# A minibinder against a tryptophan-bearing loop

A tryptophan sits in a loop near the end of a YbjN domain-containing protein from Corynebacterium diphtheriae. Its broad ring marks one end of the site covered by an 81-residue helical minibinder.

Target sequence: MNKLTIAPTWNISTIEEILTDENLKFVRTDQCITTGFINQSITIQKMEHMVYMGSAWRATLALDEAAQLLAVCNEWNKTTLLPCVSFHEESDNLLHVTTQRSFDTSAGVSFNQLGAFTVSTIDSFVGVWNHFDSQFPHRVTWENQ

Starting binder: MKLDEELFKEIFDEVMELVEKGSSYETAINKAISDKGEEGYKIGYHMNMFVQKLEDEGEDDLSPEELYDKMYDYVEEKLNQ

Backbone model:
């Protein structure tokens, strides 16, 4: 396959190749790939005109930590180009912190473009969640899941 | 907890190999510890804190030997707290 050729369509299997080349384990279900590290989950999906990558921080916070979490998120978003972070309350009554990035493929995409996007996005997710681990050390757990 | 020197060296050597191939330090650390269990995660957590400290200080002239020694001392200190 010519890795520089821009093609109008692409297959989620290309992401599997990229992750394999990066020595990352993953699980594929249809058009969705899940991967991650001990402190985060990462989801990669093919959408109609884009590739989407989302990530959730493993730790969660209590509702009374919302002011501190907001300050940390705002400072990160203000001082760091990417990724942007946000948080929300879920039905478990805990605060969950998430981020996402996407790449527009409507004009076509090459293997190298998908590779560069995937790897740089994973690097950025590693950076942000390691930062959050440092800001909330009392929420870091040592057990593997 | 007592720092397992052999495990630390194994993780460090894997990190340096990945960095030589173009990985960032933080990504290399997270990859290297993925199969090392809870002890490996604790080591990797403090390795990542040390890397952030070096970046904040603007330090970029450490030889691999200097990096190993400084990082080992840092991680050992943190694990003994």

All structures and outcomes here are computed, not measured.

The binder's helix 3 lies against that tryptophan, Trp142, and the target's nearby Ile38, Asp133, Ser134 and Val140. Helix 2 meets the target's Glu22, Leu24, Phe37, Asp123 and Asn130. Every mutation is made in the binder, on the best design so far.

## The tryptophan loop and helix 2

The Y45W design is predicted to be strongly destabilizing for binding. The binder's Tyr45, in helix 3, rests against the target's Asp133, Val140 and Trp142. With tryptophan there is no reliable pose, perhaps because the double ring is too bulky.

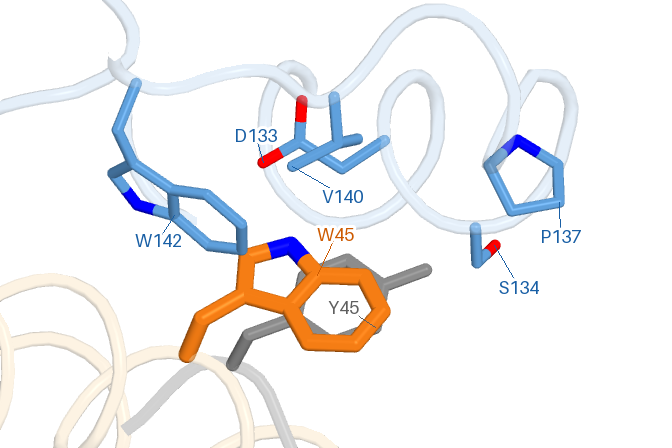
Y45W near the target's Asp133, Val140 and Trp142, with the old side chain gray, the new one orange and target residues blue. Throughout, dashed lines are the polar contacts of just the one model drawn; the text goes by what most predictions agree on, which may be fewer bonds.

The modelled grip of the E38V variant loosens sharply. The binder's Glu38, also in helix 3, lies against the target's Trp142, while the valine variant finds no dependable placement. A short, branched side chain may lack the reach, and it gives up the charge.

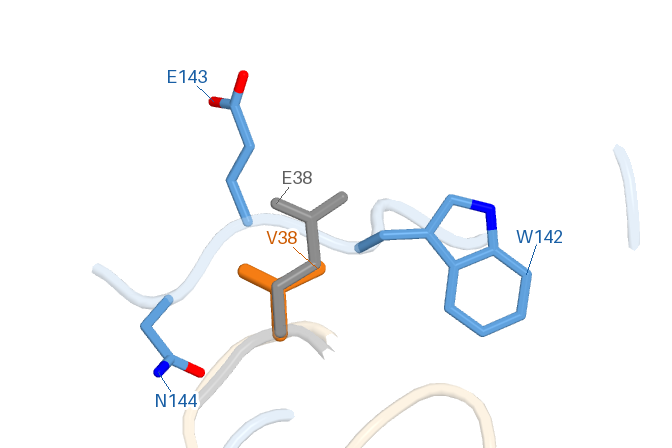
E38V, laid onto the earlier pose, beside the target's Trp142, Glu143 and Asn144.

Applied to the best design so far, N30Q is predicted to be about binding-neutral. Like the asparagine, the longer glutamine in helix 2 leans on the target's Phe37. It adds a hydrogen bond to the target's Asn130, but the binder's Glu26 loses its own bond to that residue. The exchange may simply cancel out, and Asn30 stays.

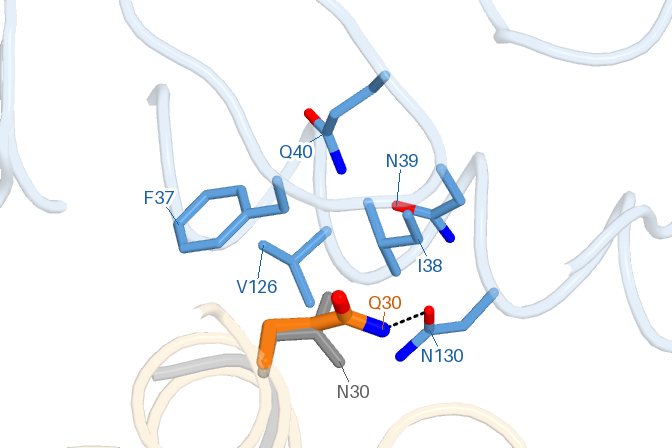
N30Q with the target's Phe37 and Asn130.

The E26Y variant is expected to bind much worse. The binder's Glu26 hydrogen-bonds to the target's Asn130, and tyrosine leaves the pose uncertain. Since the N30Q design manages without that particular bond, the ring's bulk or the missing charge may also matter.

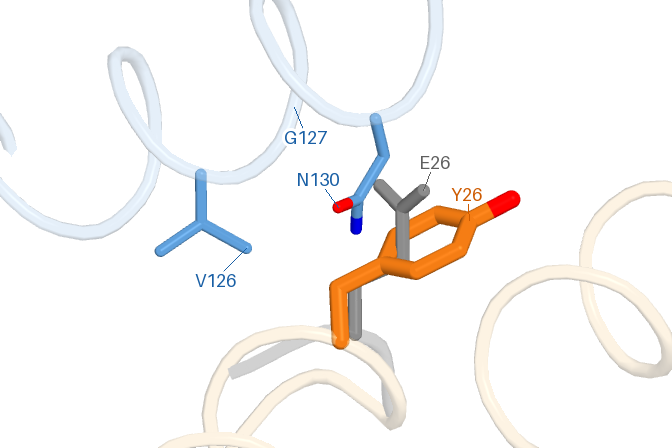
E26Y beside the target's Val126, Gly127 and Asn130.

For E38D, the computed verdict is weaker binding. Aspartate keeps the glutamate's contact with the target's Trp142, adds one with Glu143 and hydrogen-bonds to the backbone of Asn144. Elsewhere, the bond from the binder's Glu26 to the target's Asn130 disappears. The shorter acid may pull the binder slightly out of position.

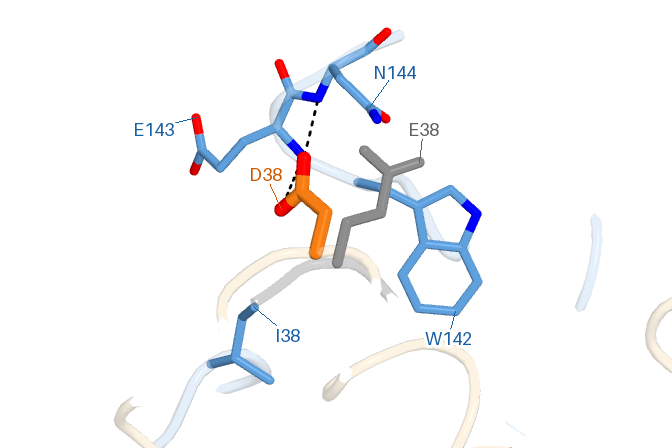
E38D with the target's Trp142, Glu143 and Asn144.

With Y45I, the predicted grip loosens greatly. No credible pose replaces the tyrosine's fit against the target's Asp133, Val140 and Trp142. Isoleucine is hydrophobic but has no flat face, which suggests that greasiness alone is not enough.

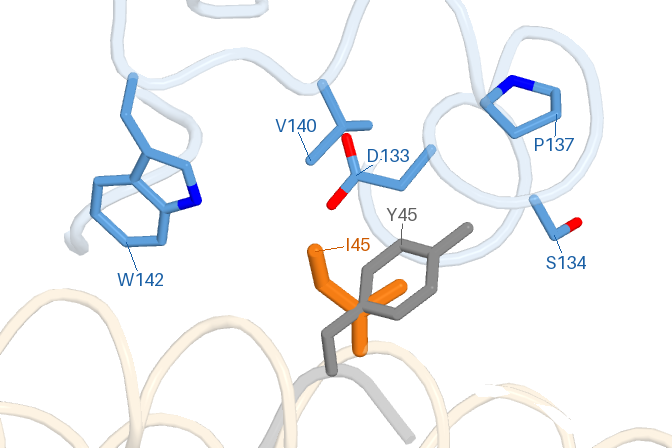
Y45I near the target's Asp133, Val140 and Trp142.

K31Y strongly disfavors binding in the prediction. The binder's Lys31, in helix 2, forms a salt bridge with the target's Glu22, hydrogen-bonds to its backbone and lies along Leu24. Tyrosine cannot supply the positive charge, a likely reason the complex becomes uncertain.

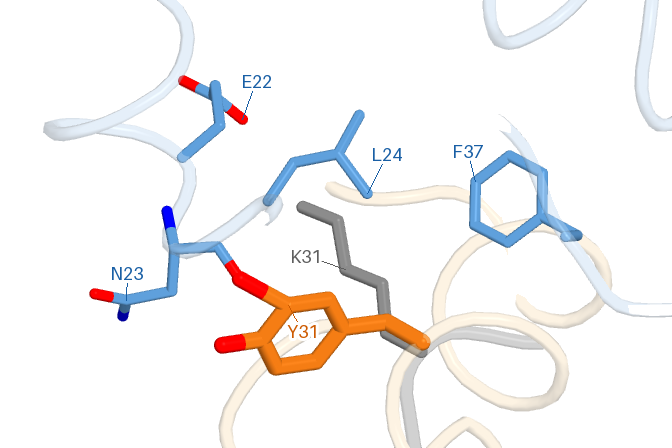
K31Y beside the target's Glu22 and Leu24.

The Y45A variant is predicted to bind far more weakly, with no trustworthy pose. Alanine removes the ring that meets the target's Asp133, Val140 and Trp142, probably leaving a gap.

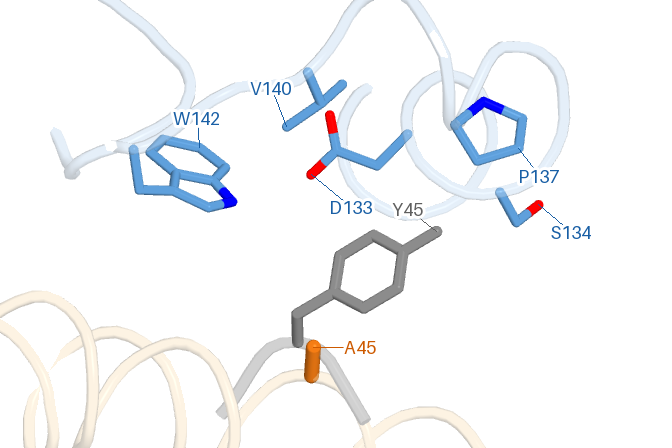
Y45A near the target's Asp133, Val140 and Trp142.

T27D is modelled as heavily destabilizing for binding. The binder's Thr27, in helix 2, hydrogen-bonds to the target's Asp123. Aspartate replaces a hydroxyl donor with a negative charge facing another, and that repulsion could explain why no firm pose emerges.

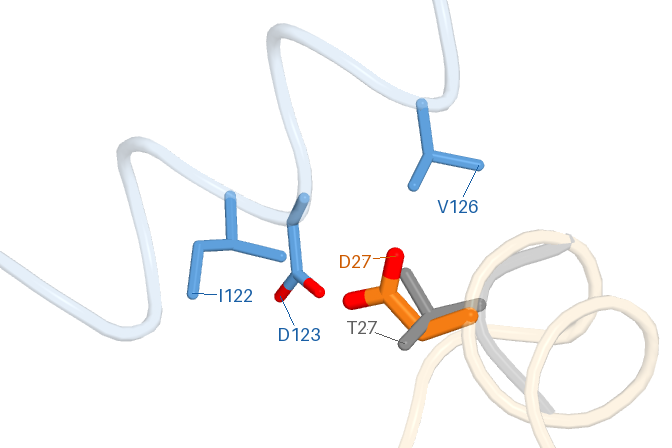
T27D, laid onto the earlier pose, beside the target's Asp123 and Val126.

The computed grip of the K31N variant is much looser, and its placement is unresolved. Asparagine can form hydrogen bonds, but it is short and neutral. As with tyrosine, the missing salt bridge to the target's Glu22 is a plausible cause.

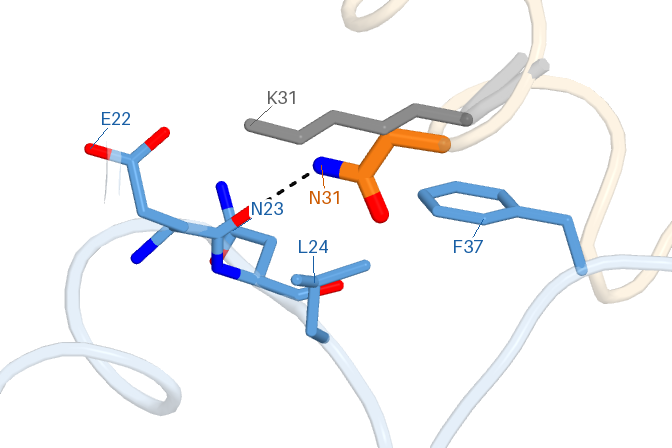
K31N beside the target's Glu22 and Leu24.

Y45R is expected to disfavor binding. Arginine only grazes the target's Asp133, Pro137 and Val140 and gives up the tyrosine's contact with Trp142. The binder's Met49 also comes away from the target's Ser134. A flexible cation seems a poor stand-in for a ring, even with an aspartate nearby.

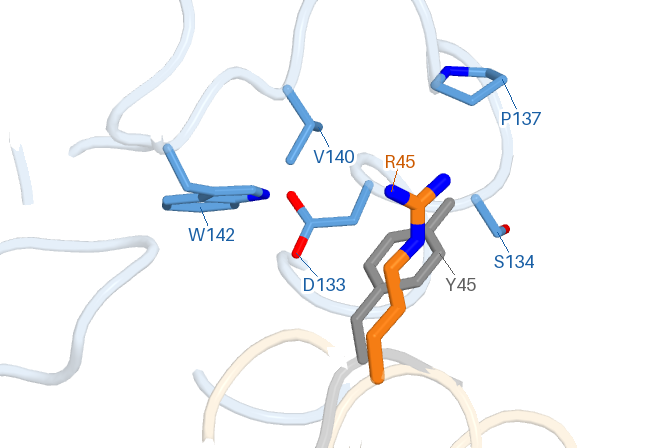
Y45R with the target's Asp133, Pro137, Val140 and Trp142.

The E38F variant binds much worse in the model. One might expect phenylalanine to stack on the target's Trp142, where the glutamate lies, but no convincing pose appears. Taken with valine and aspartate, this suggests that both length and polarity count here.

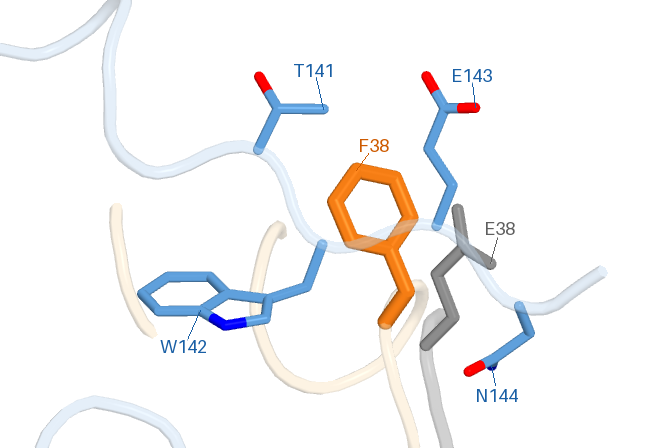
E38F beside the target's Trp142, Glu143 and Asn144.

## Along helix 3 and out to the periphery

Q52I is predicted to be stabilizing for binding. The binder's Gln52, in helix 3, only brushes the target's Asn130, His131 and Ser134. Isoleucine settles against Asn130, and the binder's Asn48 now does too. A compact nonpolar side chain may let the helices sit more snugly, even against a polar partner. Q52I is carried forward into the best design so far.

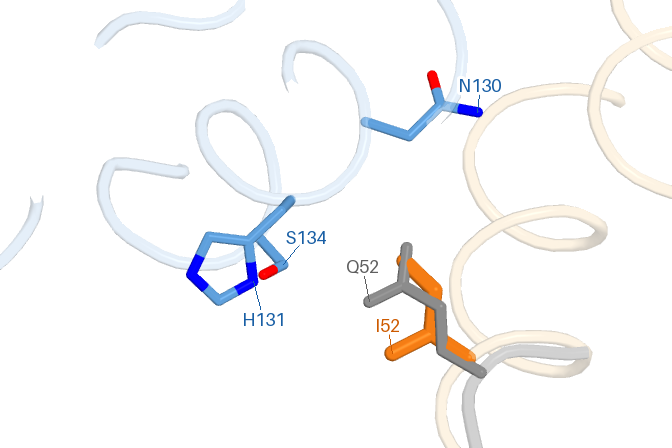
Q52I with the target's Asn130, His131 and Ser134.

On this new background, the modelled grip of the Y41M variant loosens markedly. The binder's Tyr41, in helix 3, now rests on the target's Ile38, and methionine does the same. The contacts do not explain the loss.

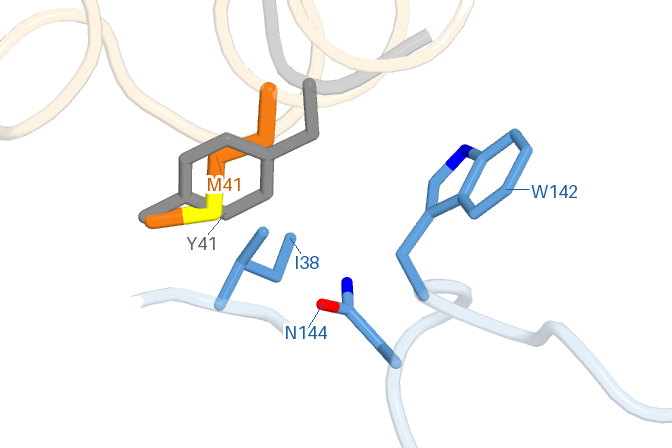
Y41M with the target's Ile38 and Trp142.

N80E comes out roughly neutral for predicted binding. Neither asparagine nor glutamate makes lasting contact with the target from this spot in the binder's helix 4, so the added charge presumably has little to act on. The mutation is not kept.

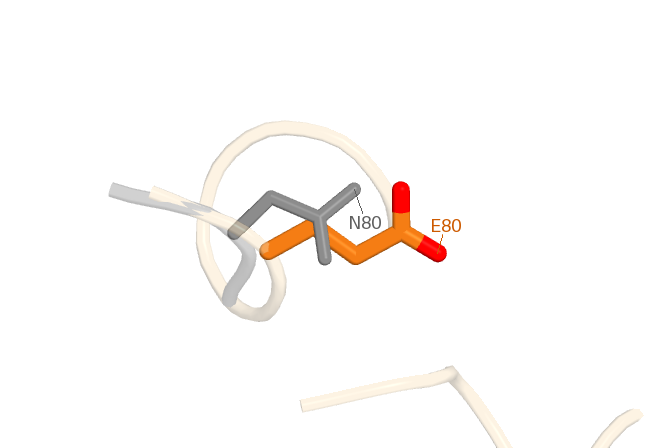
N80E, with no target residue close enough to draw.

The Y41Q variant is expected to bind far worse. Glutamine puts a flexible polar amide where the tyrosine meets the target's hydrophobic Ile38, and the pose becomes unreliable. Since nonpolar methionine also falls short, the ring itself may matter.

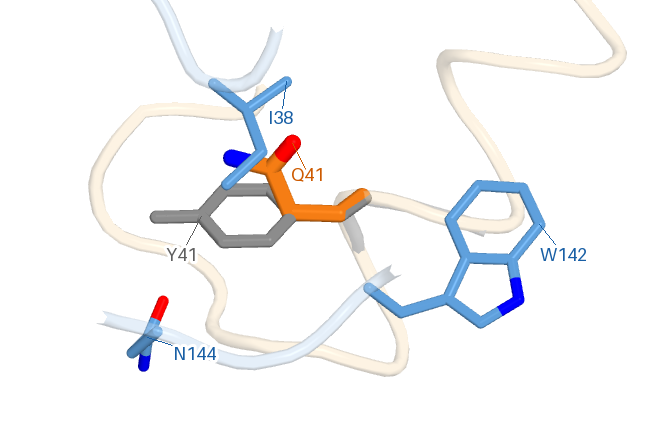
Y41Q, laid onto the earlier pose, near the target's Ile38 and Trp142.

For S34A, the computed verdict is stronger binding. Neither serine nor alanine touches the target consistently, so contacts offer no explanation. Alanine favors helices and might steady the binder's helix 2. S34A joins Q52I in the best design so far.

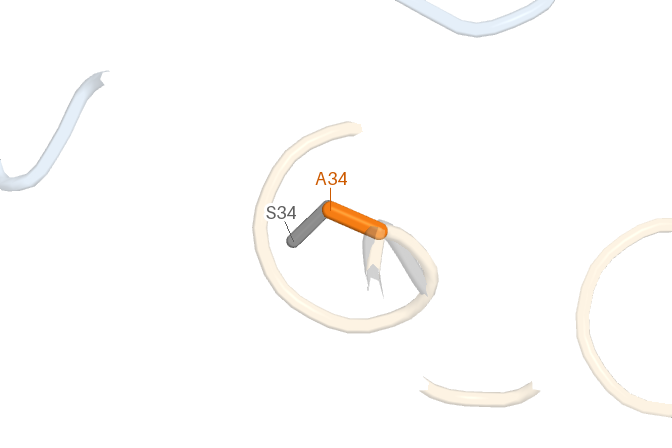
S34A, with no target residue close enough to draw.

## Helix 3 against the target's loops

The predicted grip of the Y45H variant tightens. Histidine keeps the tyrosine's packing on the target's Val140 and Trp142 but no longer rests on Asp133. A compact, flat ring may fit this spot best, consistent with the poorer results for tryptophan, isoleucine, alanine and arginine, although those were tested on the starting binder. Y45H is carried forward.

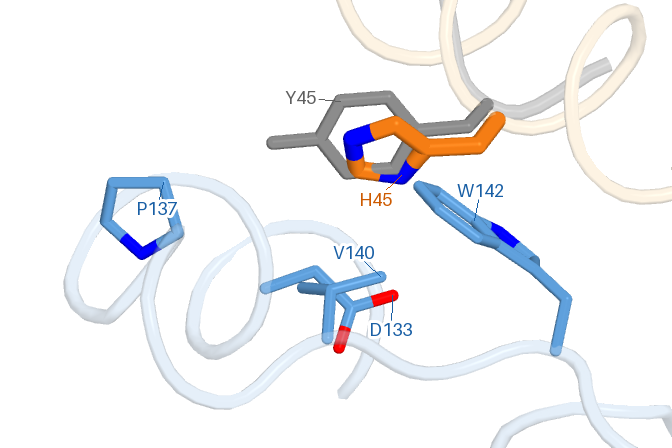
Y45H with the target's Asp133, Val140 and Trp142.

Applied now with S34A and Y45H in place, Y41M is predicted to disfavor binding, though less severely than before. Tyrosine and methionine both contact the target's Ile38 and Trp142, and the binder's Met49 gains a contact with the target's Asn130. These contacts do not account for the drop, but a rigid ring may fill the space better than a flexible chain. Tyr41 stays.

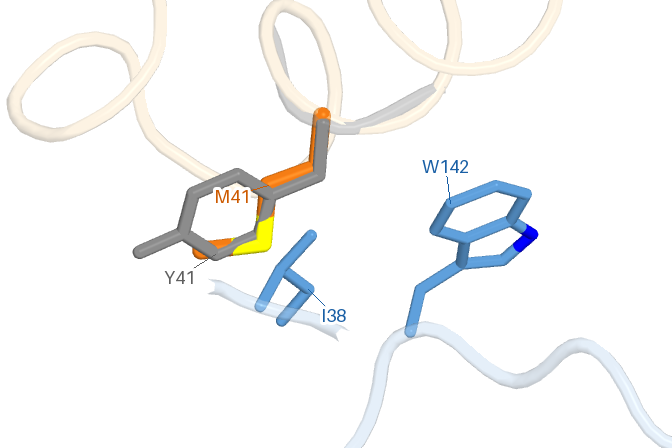
Y41M with the target's Ile38 and Trp142.

## What this target wants

The best design overall combines S34A, Y45H and Q52I. It has a confidently modelled interface and is predicted to bind far better than the starting binder.

Final binder: MKLDEELFKEIFDEVMELVEKGSSYETAINKAIADKGEEGYKIGHHMNMFVIKLEDEGEDDLSPEELYDKMYDYVEEKLNQ

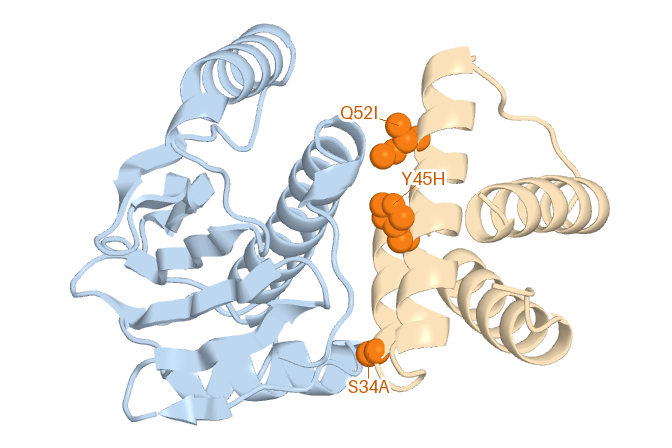
The whole final complex, with the target pale blue, the binder pale orange and side chains that differ from the start as orange spheres.

Around the target's Trp142, the predictions favor modest aromatic rings on the binder: tyrosine at 41, which also meets the target's Ile38, and histidine or, less so, tyrosine at 45, which also meets Val140. They favor a full-length glutamate at 38. The binder's Lys42 lies against the tryptophan too, and its Met49 against the target's Ser134, but neither was varied.

On helix 2, they favor polar partners matched to the target: Lys31 for Glu22, the Thr27 hydroxyl for Asp123, and Glu26 for Asn130. Either asparagine or glutamine at 30 can rest on the target's Phe37. Isoleucine is preferred at 52, packing with the binder's Asn48 on the target's Asn130, and alanine at 34, despite its lack of steady contact.

The predictions argue against removing the rings at 41 or 45, enlarging the one at 45, shortening Glu38 or making it hydrophobic, putting tyrosine at 26, neutralizing Lys31, and pointing an acid at the target's Asp123.